A nanobody and its variants against glyoxal reductase

The target was a bacterial glyoxal reductase: MDEKKRAEIKNALAKHVDKISKACENSLKRLGTDYLDLYLLHWRGRIPLEETIEGMEKLREEGKILRWGVSNFDTADMEELWNTSSGKNCMTNQVLYHLGSRGIDFVLLPWQREHNMPIMAYSPLAQGGSLRSQLLNDPAIDDIADKYNVQPLQIALAWTIRSNKVIAIPKAVQDEHVLANAEAATIEFTEEDLSRIDQVFPNPTRKMPLDII

The starting nanobody, numbered sequentially along its chain, was: EVQLVESGGGVVQPGGSLRLSCAASGFTDSNAPTYWYRQAAGIERELIAAIFDLGRTYYVDSVKGRFTISRDNSENTMYLQMNSLRAEDTGLYYCARPELRFIVAGFPPEDSLSWGQGTLVTVSS

Backbone model:
Amino acid sequence: MDEKKRAEIKNALAKHVDKISKACENSLKRLGTDYLDLYLLHWRGRIPLEETIEGMEKLREEGKILRWGVSNFDTADMEELWNTSSGKNCMTNQVLYHLGSRGIDFVLLPWQREHNMPIMAYSPLAQGGSLRSQLLNDPAIDDIADKYNVQPLQIALAWTIRSNKVIAIPKAVQDEHVLANAEAATIEFTEEDLSRIDQVFPNPTRKMPLDII
Amino acid sequence: EVQLVESGGGVVQPGGSLRLSCAASGFTDSNAPTYWYRQAAGIERELIAAIFDLGRTYYVDSVKGRFTISRDNSENTMYLQMNSLRAEDTGLYYCARPELRFIVAGFPPEDSLSWGQGTLVTVSS
């Protein structure tokens, strides 16, 4: 690597580390707190992954964040992360996951399960246009919702978190949804329920590209 | 400091085409994910298309096959090519992108976005 390219990389790294610190300070100010419970890398970018992780670990050492994770990482990204010196400190990977986007069932979810890393399911069912409408009008979902005396969206949420290996992302601290979310968490689907759901929203049969948001 | 400016909206007949532009300034990562949102009257803004780093794209079902998102990093500009327009495509179109690569868990990712002012698209006979 020539000296000019090495200098450009060093300068880019310094600016990146400064951006991480500034982003965290802005978040701390907005929330009125000295630390964040969990800070996520939204996408990996072009800076070497190890250098971004080092910035996150520095924030942990400084007490500004308790833990960090990633978002929109597919299995190959997670394998690369796991091979870094501090990658095993990653607490979670936030990805789109719900009945209409279950491609991660094929490889990513099993991989994270093997590595004791929960999925954070971004599942914007309240914001989903045509997909939300299809979900709310499906006869099998209606039948199962009636069986458990809940609403169709609660069935979709219960399905997403059915295995205890998935953490659902609450939308913007919406108090009116907290009770509905708590009810959904109590549902224990039978094998017949899950089979009926799978017939409507099939398991992936091959590796699919990660759906991102 | 950061700014997004949409342009290219207008009135068009059903079946017509429009190309929207989103010029960005003040952002430090030209490869940050960039999004188009649409807001019809009386409805919350909805994500319709995204282009991610490394060029991966996402489209909602209602526009898939009709809309194409792209970007020109040399111009720091993103585009939405809209073909086969329908009356239900009428609305205010916003571009959005994150200023920084990091988000606080427990809050919607949308909270980290910077937004343009929107450009109006009207599809009518």

Nothing was measured in the laboratory; all structures and effects on binding are computed predictions.

The first design combined F102K and E110K in CDR3. In the parent, here the starting nanobody, Phe102 lay among target residues Ile20, Tyr39, Leu41, Thr52 and Met56, and Glu110 hydrogen-bonded to target Tyr122. The pair was predicted to be highly detrimental to binding. No reliable pose emerged. Placing a charge in a largely nonpolar pocket was a likely cause, although the changes were not separated.

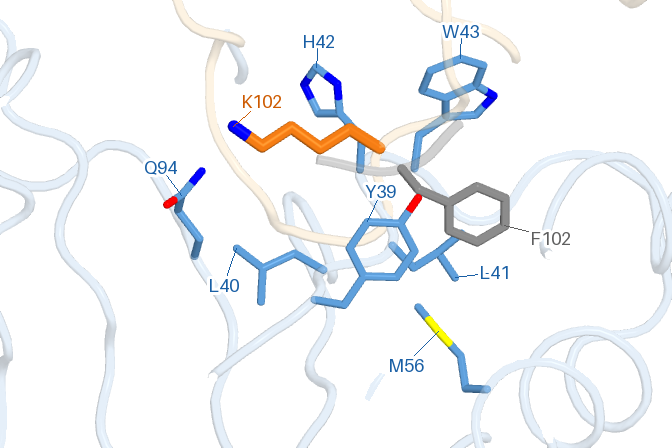
F102K laid onto the parent's pose, with the old side chain gray, the new one orange, and target residues including Tyr39, Leu41 and Met56 blue. In every panel, a dashed line is a polar contact in that particular model; the text counts only contacts that most of the models share.

A105F changed a CDR3 alanine that shared a backbone hydrogen bond with target Leu38 and fitted against Leu38, Leu40 and Met120. Its modelled effect was to weaken binding greatly. The nanobody could not be placed with confidence, suggesting that a space suited to a methyl group could not hold a ring.

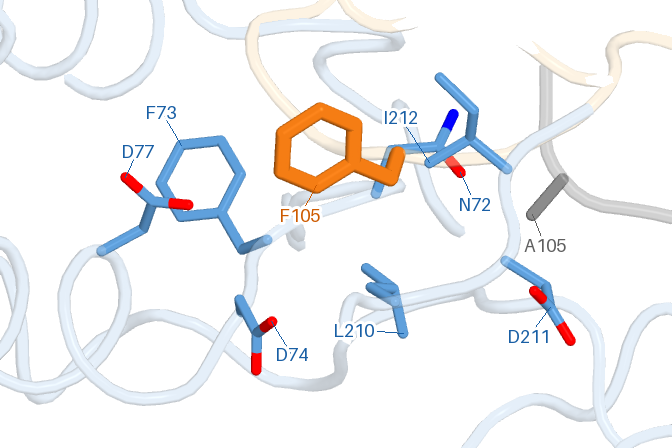
A105F laid onto the parent's pose, with target residues including Asn72, Phe73 and Ile212.

The next design paired T28D in CDR1 with F102I. Thr28 had hydrogen-bonded to target Lys19, and Phe102 had filled the nonpolar pocket. The variant was predicted to be strongly affinity-lowering and gave no dependable pose. Isoleucine, though hydrophobic, may have been too short and branched to replace the ring, but the new aspartate could also have contributed.

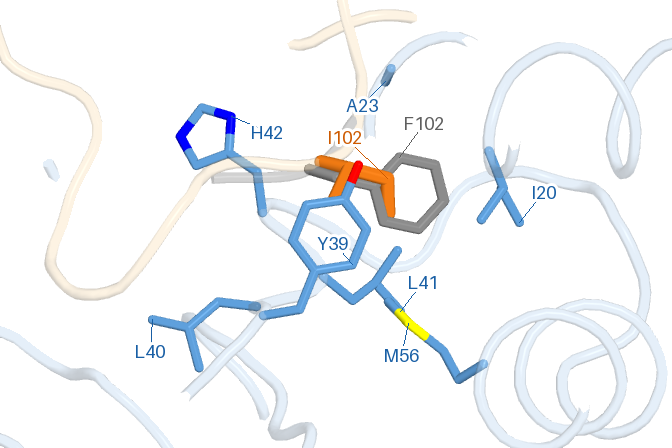
F102I with target residues including Ile20, Tyr39, Leu41 and Met56.

F52Y in CDR2 came with L100S in CDR3. Phe52 had touched target Trp43, Asn72 and Ile212, and Leu100 had rested on target Ala23. The computed result was an improvement, and this design became the parent. Tyr52 stayed against target Ile212 and hydrogen-bonded to its backbone, while Ser100 only grazed the surface. Binder Arg56 traded its Ile212 contact for a bond to the backbone of target Leu210, binder Tyr58 met target Ile213, and binder Glu110 lost its bond to Tyr122. A better fit to the target's C-terminal loop may have helped, but neither change could be credited alone.

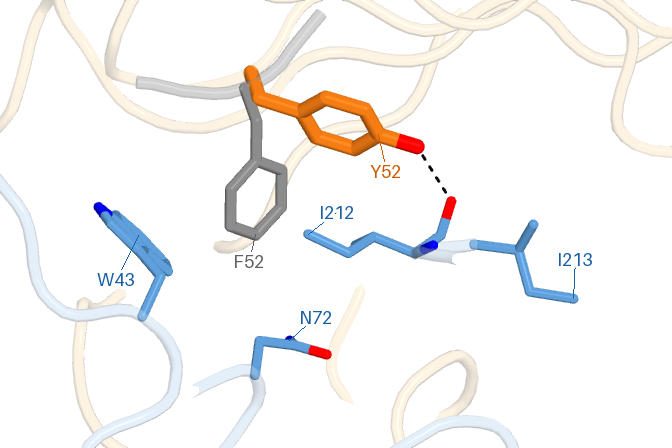
F52Y with target Trp43, Asn72, Ile212 and Ile213.

R56W and P98H replaced the CDR2 arginine bonded to target Leu210 and a CDR3 proline lying against target Trp43. Together they were expected to be very harmful to binding. No trustworthy pose was found; either bulky ring might have crowded the interface, and losing proline might have loosened CDR3.

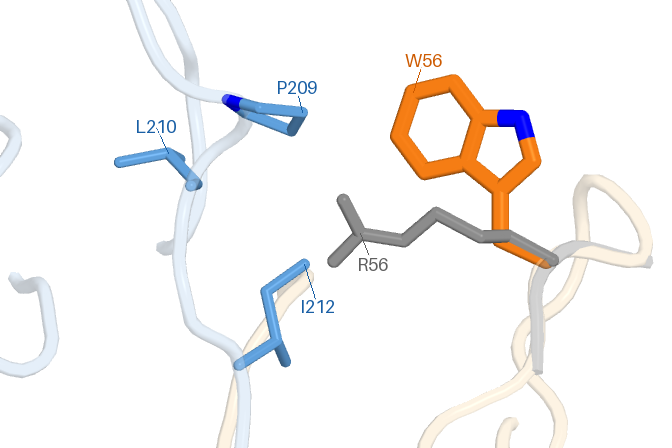
R56W laid onto the parent's pose, with target Pro209, Leu210 and Ile212.

P109L replaced a CDR3 proline that touched target Tyr122. It strengthened predicted binding and was carried forward. Leu109 only brushed target His42, while in the framework Asp61 gained a hydrogen bond to target Ser130 and Leu47 left target Ile213. These contacts did not clearly explain the gain; a freer backbone may have let the loop settle better.

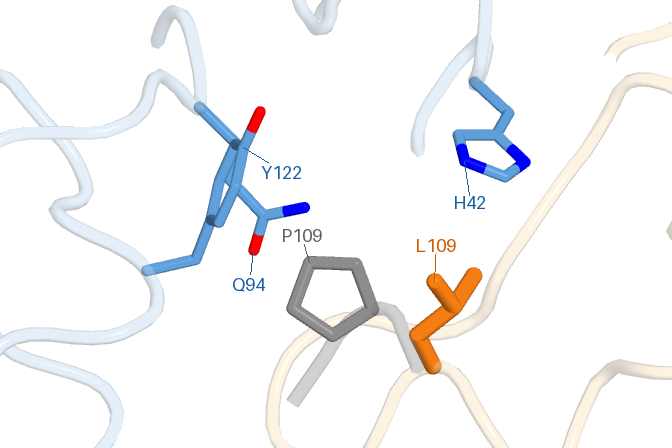
P109L with target His42, Gln94 and Tyr122.

R56Y was then combined with S100N. Arg56 had bonded to the backbone of target Leu210 and leaned on Ile212, whereas Ser100 had scarcely reached target Ala23 and Trp43. The prediction classed the variant as sharply affinity-lowering. The pose shifted, Tyr56 held no lasting contact, and Asn100 only skimmed Trp43. Losing the arginine's hold on the C-terminal loop was a plausible contributor.

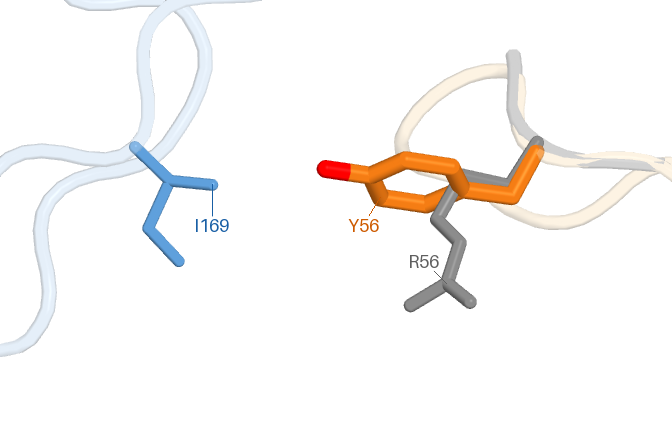
R56Y with target Ile169, the parent laid onto the new pose.

D53N in CDR2 accompanied R101K in CDR3. Asp53 had touched target Trp43 and bonded to the Gly45 backbone. Arg101 had lain along target Leu41, Trp43 and Ile47, hydrogen-bonding to Thr52 and the backbones of His42 and Arg44. The computed result was a large regression from the parent. Asn53 kept only the Trp43 contact, and Lys101 kept Leu41, Trp43 and the His42 backbone bond. The lost hydrogen bonds may have mattered, or lysine's charge may have been poorly accommodated, but the cost could not be assigned to either position.

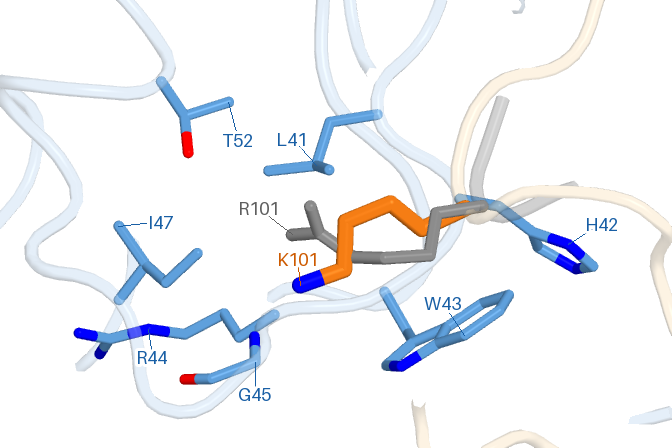
R101K with target residues including Leu41, Trp43, Arg44 and Thr52.

Y52F and R101P came next. Tyr52 had contacted target Ile212 and Ile213 and bonded to the latter's backbone, and Arg101 had the contacts just described. The pair was predicted to benefit binding and formed the new parent. Phe52 still touched both isoleucines, and Pro101 retained Leu41, Trp43 and the His42 backbone bond, although binder Asp61 lost its bond to Ser130. The arginine's side-chain bonds thus appeared dispensable. Proline can still accept a hydrogen bond through its carbonyl and may have stiffened the loop in a suitable shape, though its effect was not isolated.

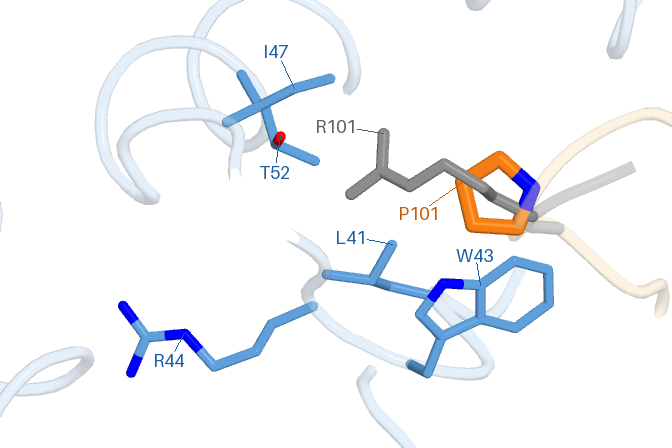
R101P with target Leu41, Trp43, Arg44, Ile47 and Thr52.

D29I changed a CDR1 aspartate that made only faint contact with target Trp43. The variant was modelled as affinity-enhancing and became the parent. Ile29 had no persistent target contact. However, binder Tyr35 gained a hydrogen bond to target His42 and contact with Ile213, and binder Phe52 regained Trp43, while Pro101 lost Leu41. The benefit was probably indirect, perhaps through the shape of CDR1.

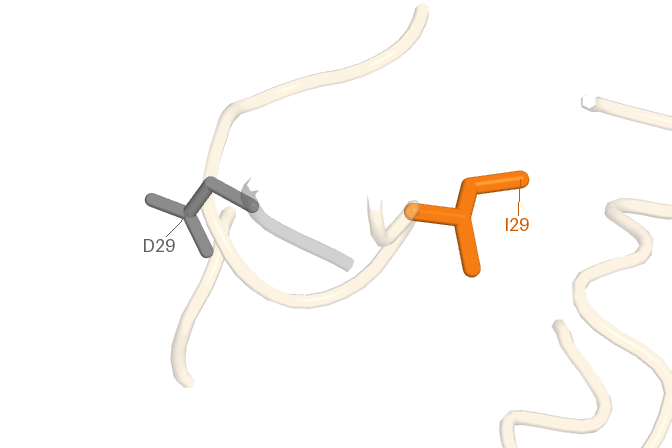
D29I, the parent laid onto the new pose, with no target residue close enough to draw.

F52L and R56I both altered CDR2, where Phe52 spanned target Trp43, Ile212 and Ile213, and Arg56 rested on Ile212. They weakened predicted binding. Leu52 reached only Ile212, and Ile56 made no stable contact. Binder Tyr35 lost its His42 and Ile213 contacts, Tyr58 exchanged target Leu96 for Leu210 and Ile212, and Leu109 met His42. The smaller aliphatic side chains probably bridged this surface less well.

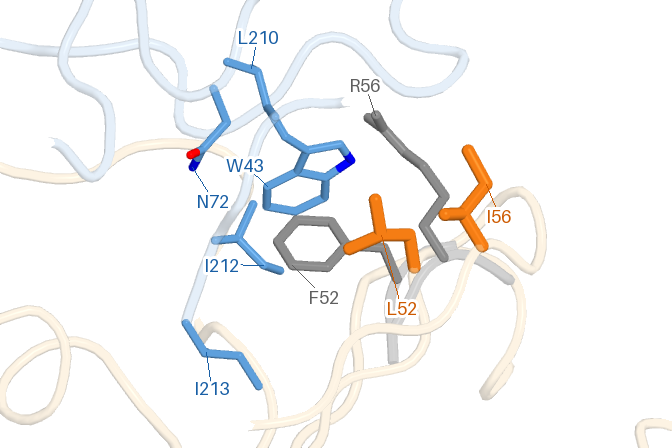
F52L and R56I with target residues including Trp43, Ile212 and Ile213.

L54T replaced a CDR2 leucine that merely grazed target Arg46. It was predicted to be about neutral for binding, and the parent was retained. Thr54 made no consistent contact, as would suit a tolerant position at the rim.

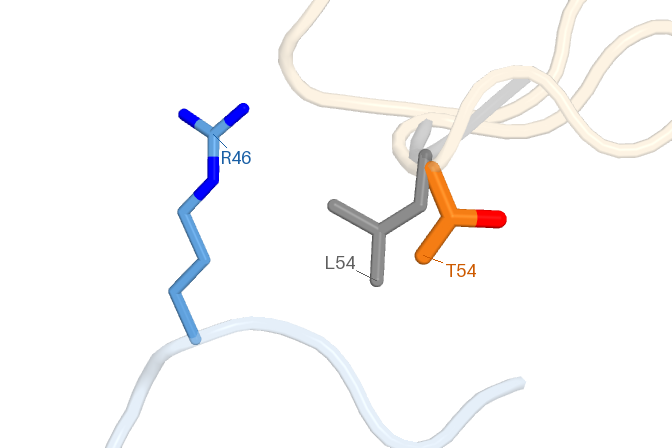
L54T with target Arg46.

Y58H changed a CDR2 tyrosine lying against target Leu96, Asp211 and Ile213. It left modelled binding much as it was and was not adopted. His58 kept only Ile213, and binder Leu109 gained contact with target His42. A smaller ring seemed sufficient here.

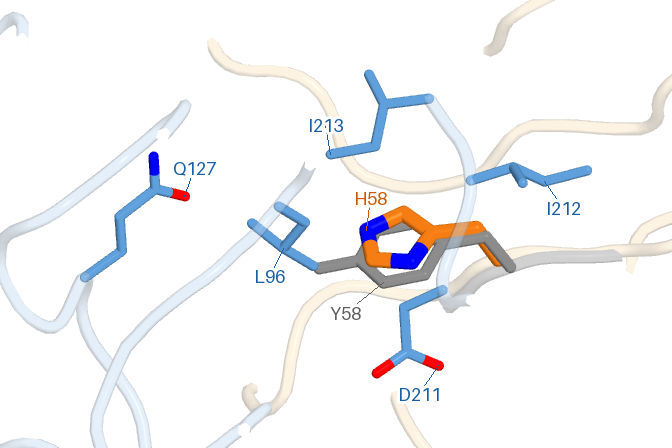
Y58H with target residues including Leu96, Asp211 and Ile213.

D53Y was paired with R56S. In this parent, Asp53 lightly touched target Trp43, Gly45 and Arg46, and Arg56 lay on target Ile212. The design was computed to be a step back. Tyr53 pressed against those same neighbours and bonded to the Gly45 backbone, and binder Ser112 bonded to target Arg30. However, Ser56 hardly reached Ile212, binder Tyr35 lost its His42 bond, and Phe52 lost Ile213. The losses apparently outweighed the additions.

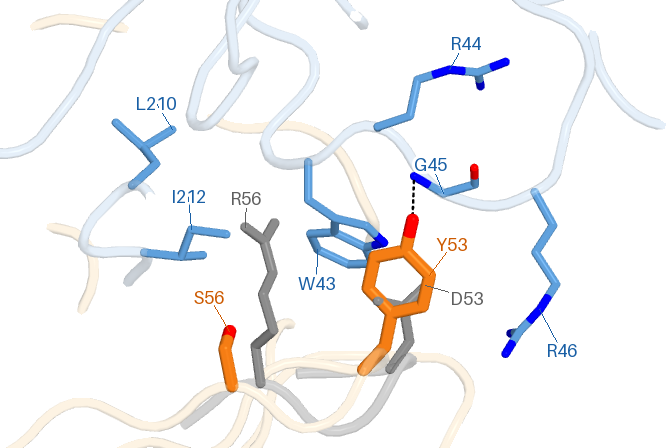
D53Y and R56S with target residues including Trp43, Gly45, Arg46 and Ile212.

Y58Q and G106L replaced the tyrosine against target Leu96, Asp211 and Ile213 and a CDR3 glycine just within reach of target Ile169. The variant was predicted to be affinity-lowering. Gln58 hydrogen-bonded to the target backbone at Leu210, Ile212 and Ile213, Leu106 met Ile169, and binder Glu44 formed a salt bridge with target Lys171. Yet binder Tyr35 lost His42 and Ile213, and Phe52 lost Trp43. New polar bonds must repay the cost of shedding water, and may not have offset the lost aromatic contacts.

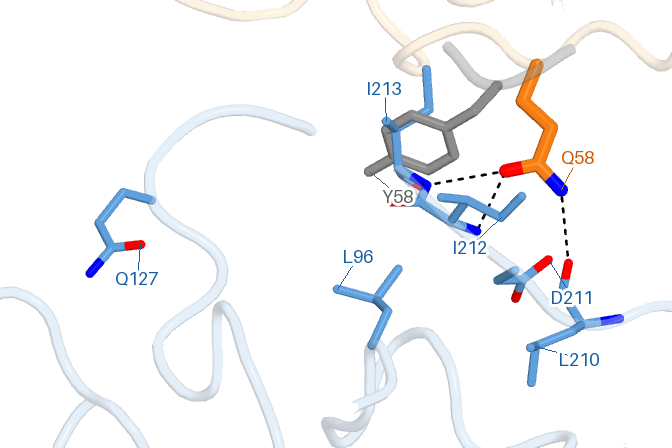
Y58Q with target residues including Leu210, Asp211, Ile212 and Ile213.

The best design carried D29I, L100S, R101P and P109L, with position 52 back to phenylalanine. It had a confidently modelled interface and was predicted to bind far better than the start. Its sequence was: EVQLVESGGGVVQPGGSLRLSCAASGFTISNAPTYWYRQAAGIERELIAAIFDLGRTYYVDSVKGRFTISRDNSENTMYLQMNSLRAEDTGLYYCARPESPFIVAGFPLEDSLSWGQGTLVTVSS

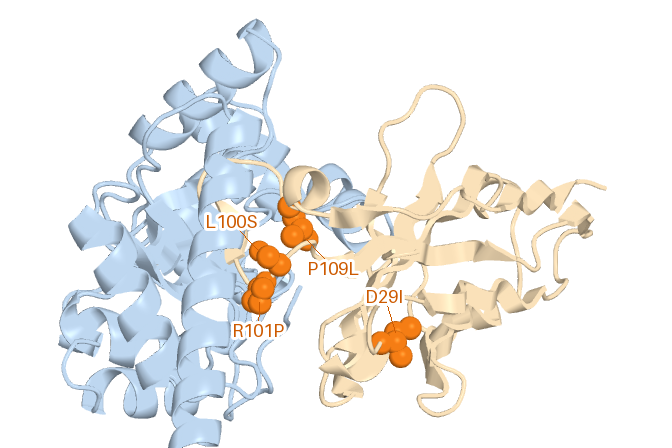
The final complex, with the target pale blue, the binder pale orange, and side chains that differ from the start as orange spheres.

The predictions favored a CDR3 whose backbone at positions 101, 103 and 105 paired with target His42, Leu40 and Leu38. Its side chains there were nonpolar: proline at 101, phenylalanine in the pocket at 102, Ile103, Val104 and a small alanine at 105. Binder Ala32, Pro33, Pro98 and Pro101 gathered around target Trp43. An aromatic residue at 52, together with Tyr35, Arg56 and a ring at 58, held the target's C-terminal loop. Isoleucine at 29 and leucine at 109 were favored despite little direct contact, and position 54 tolerated threonine.

The predictions disfavored a bulky ring at 105 and every design that replaced Phe102, Pro98 or Arg56, although those residues were changed only in pairs with others. They also favored preserving the contacts of binder Tyr35 and Phe52 over adding new ones at their expense.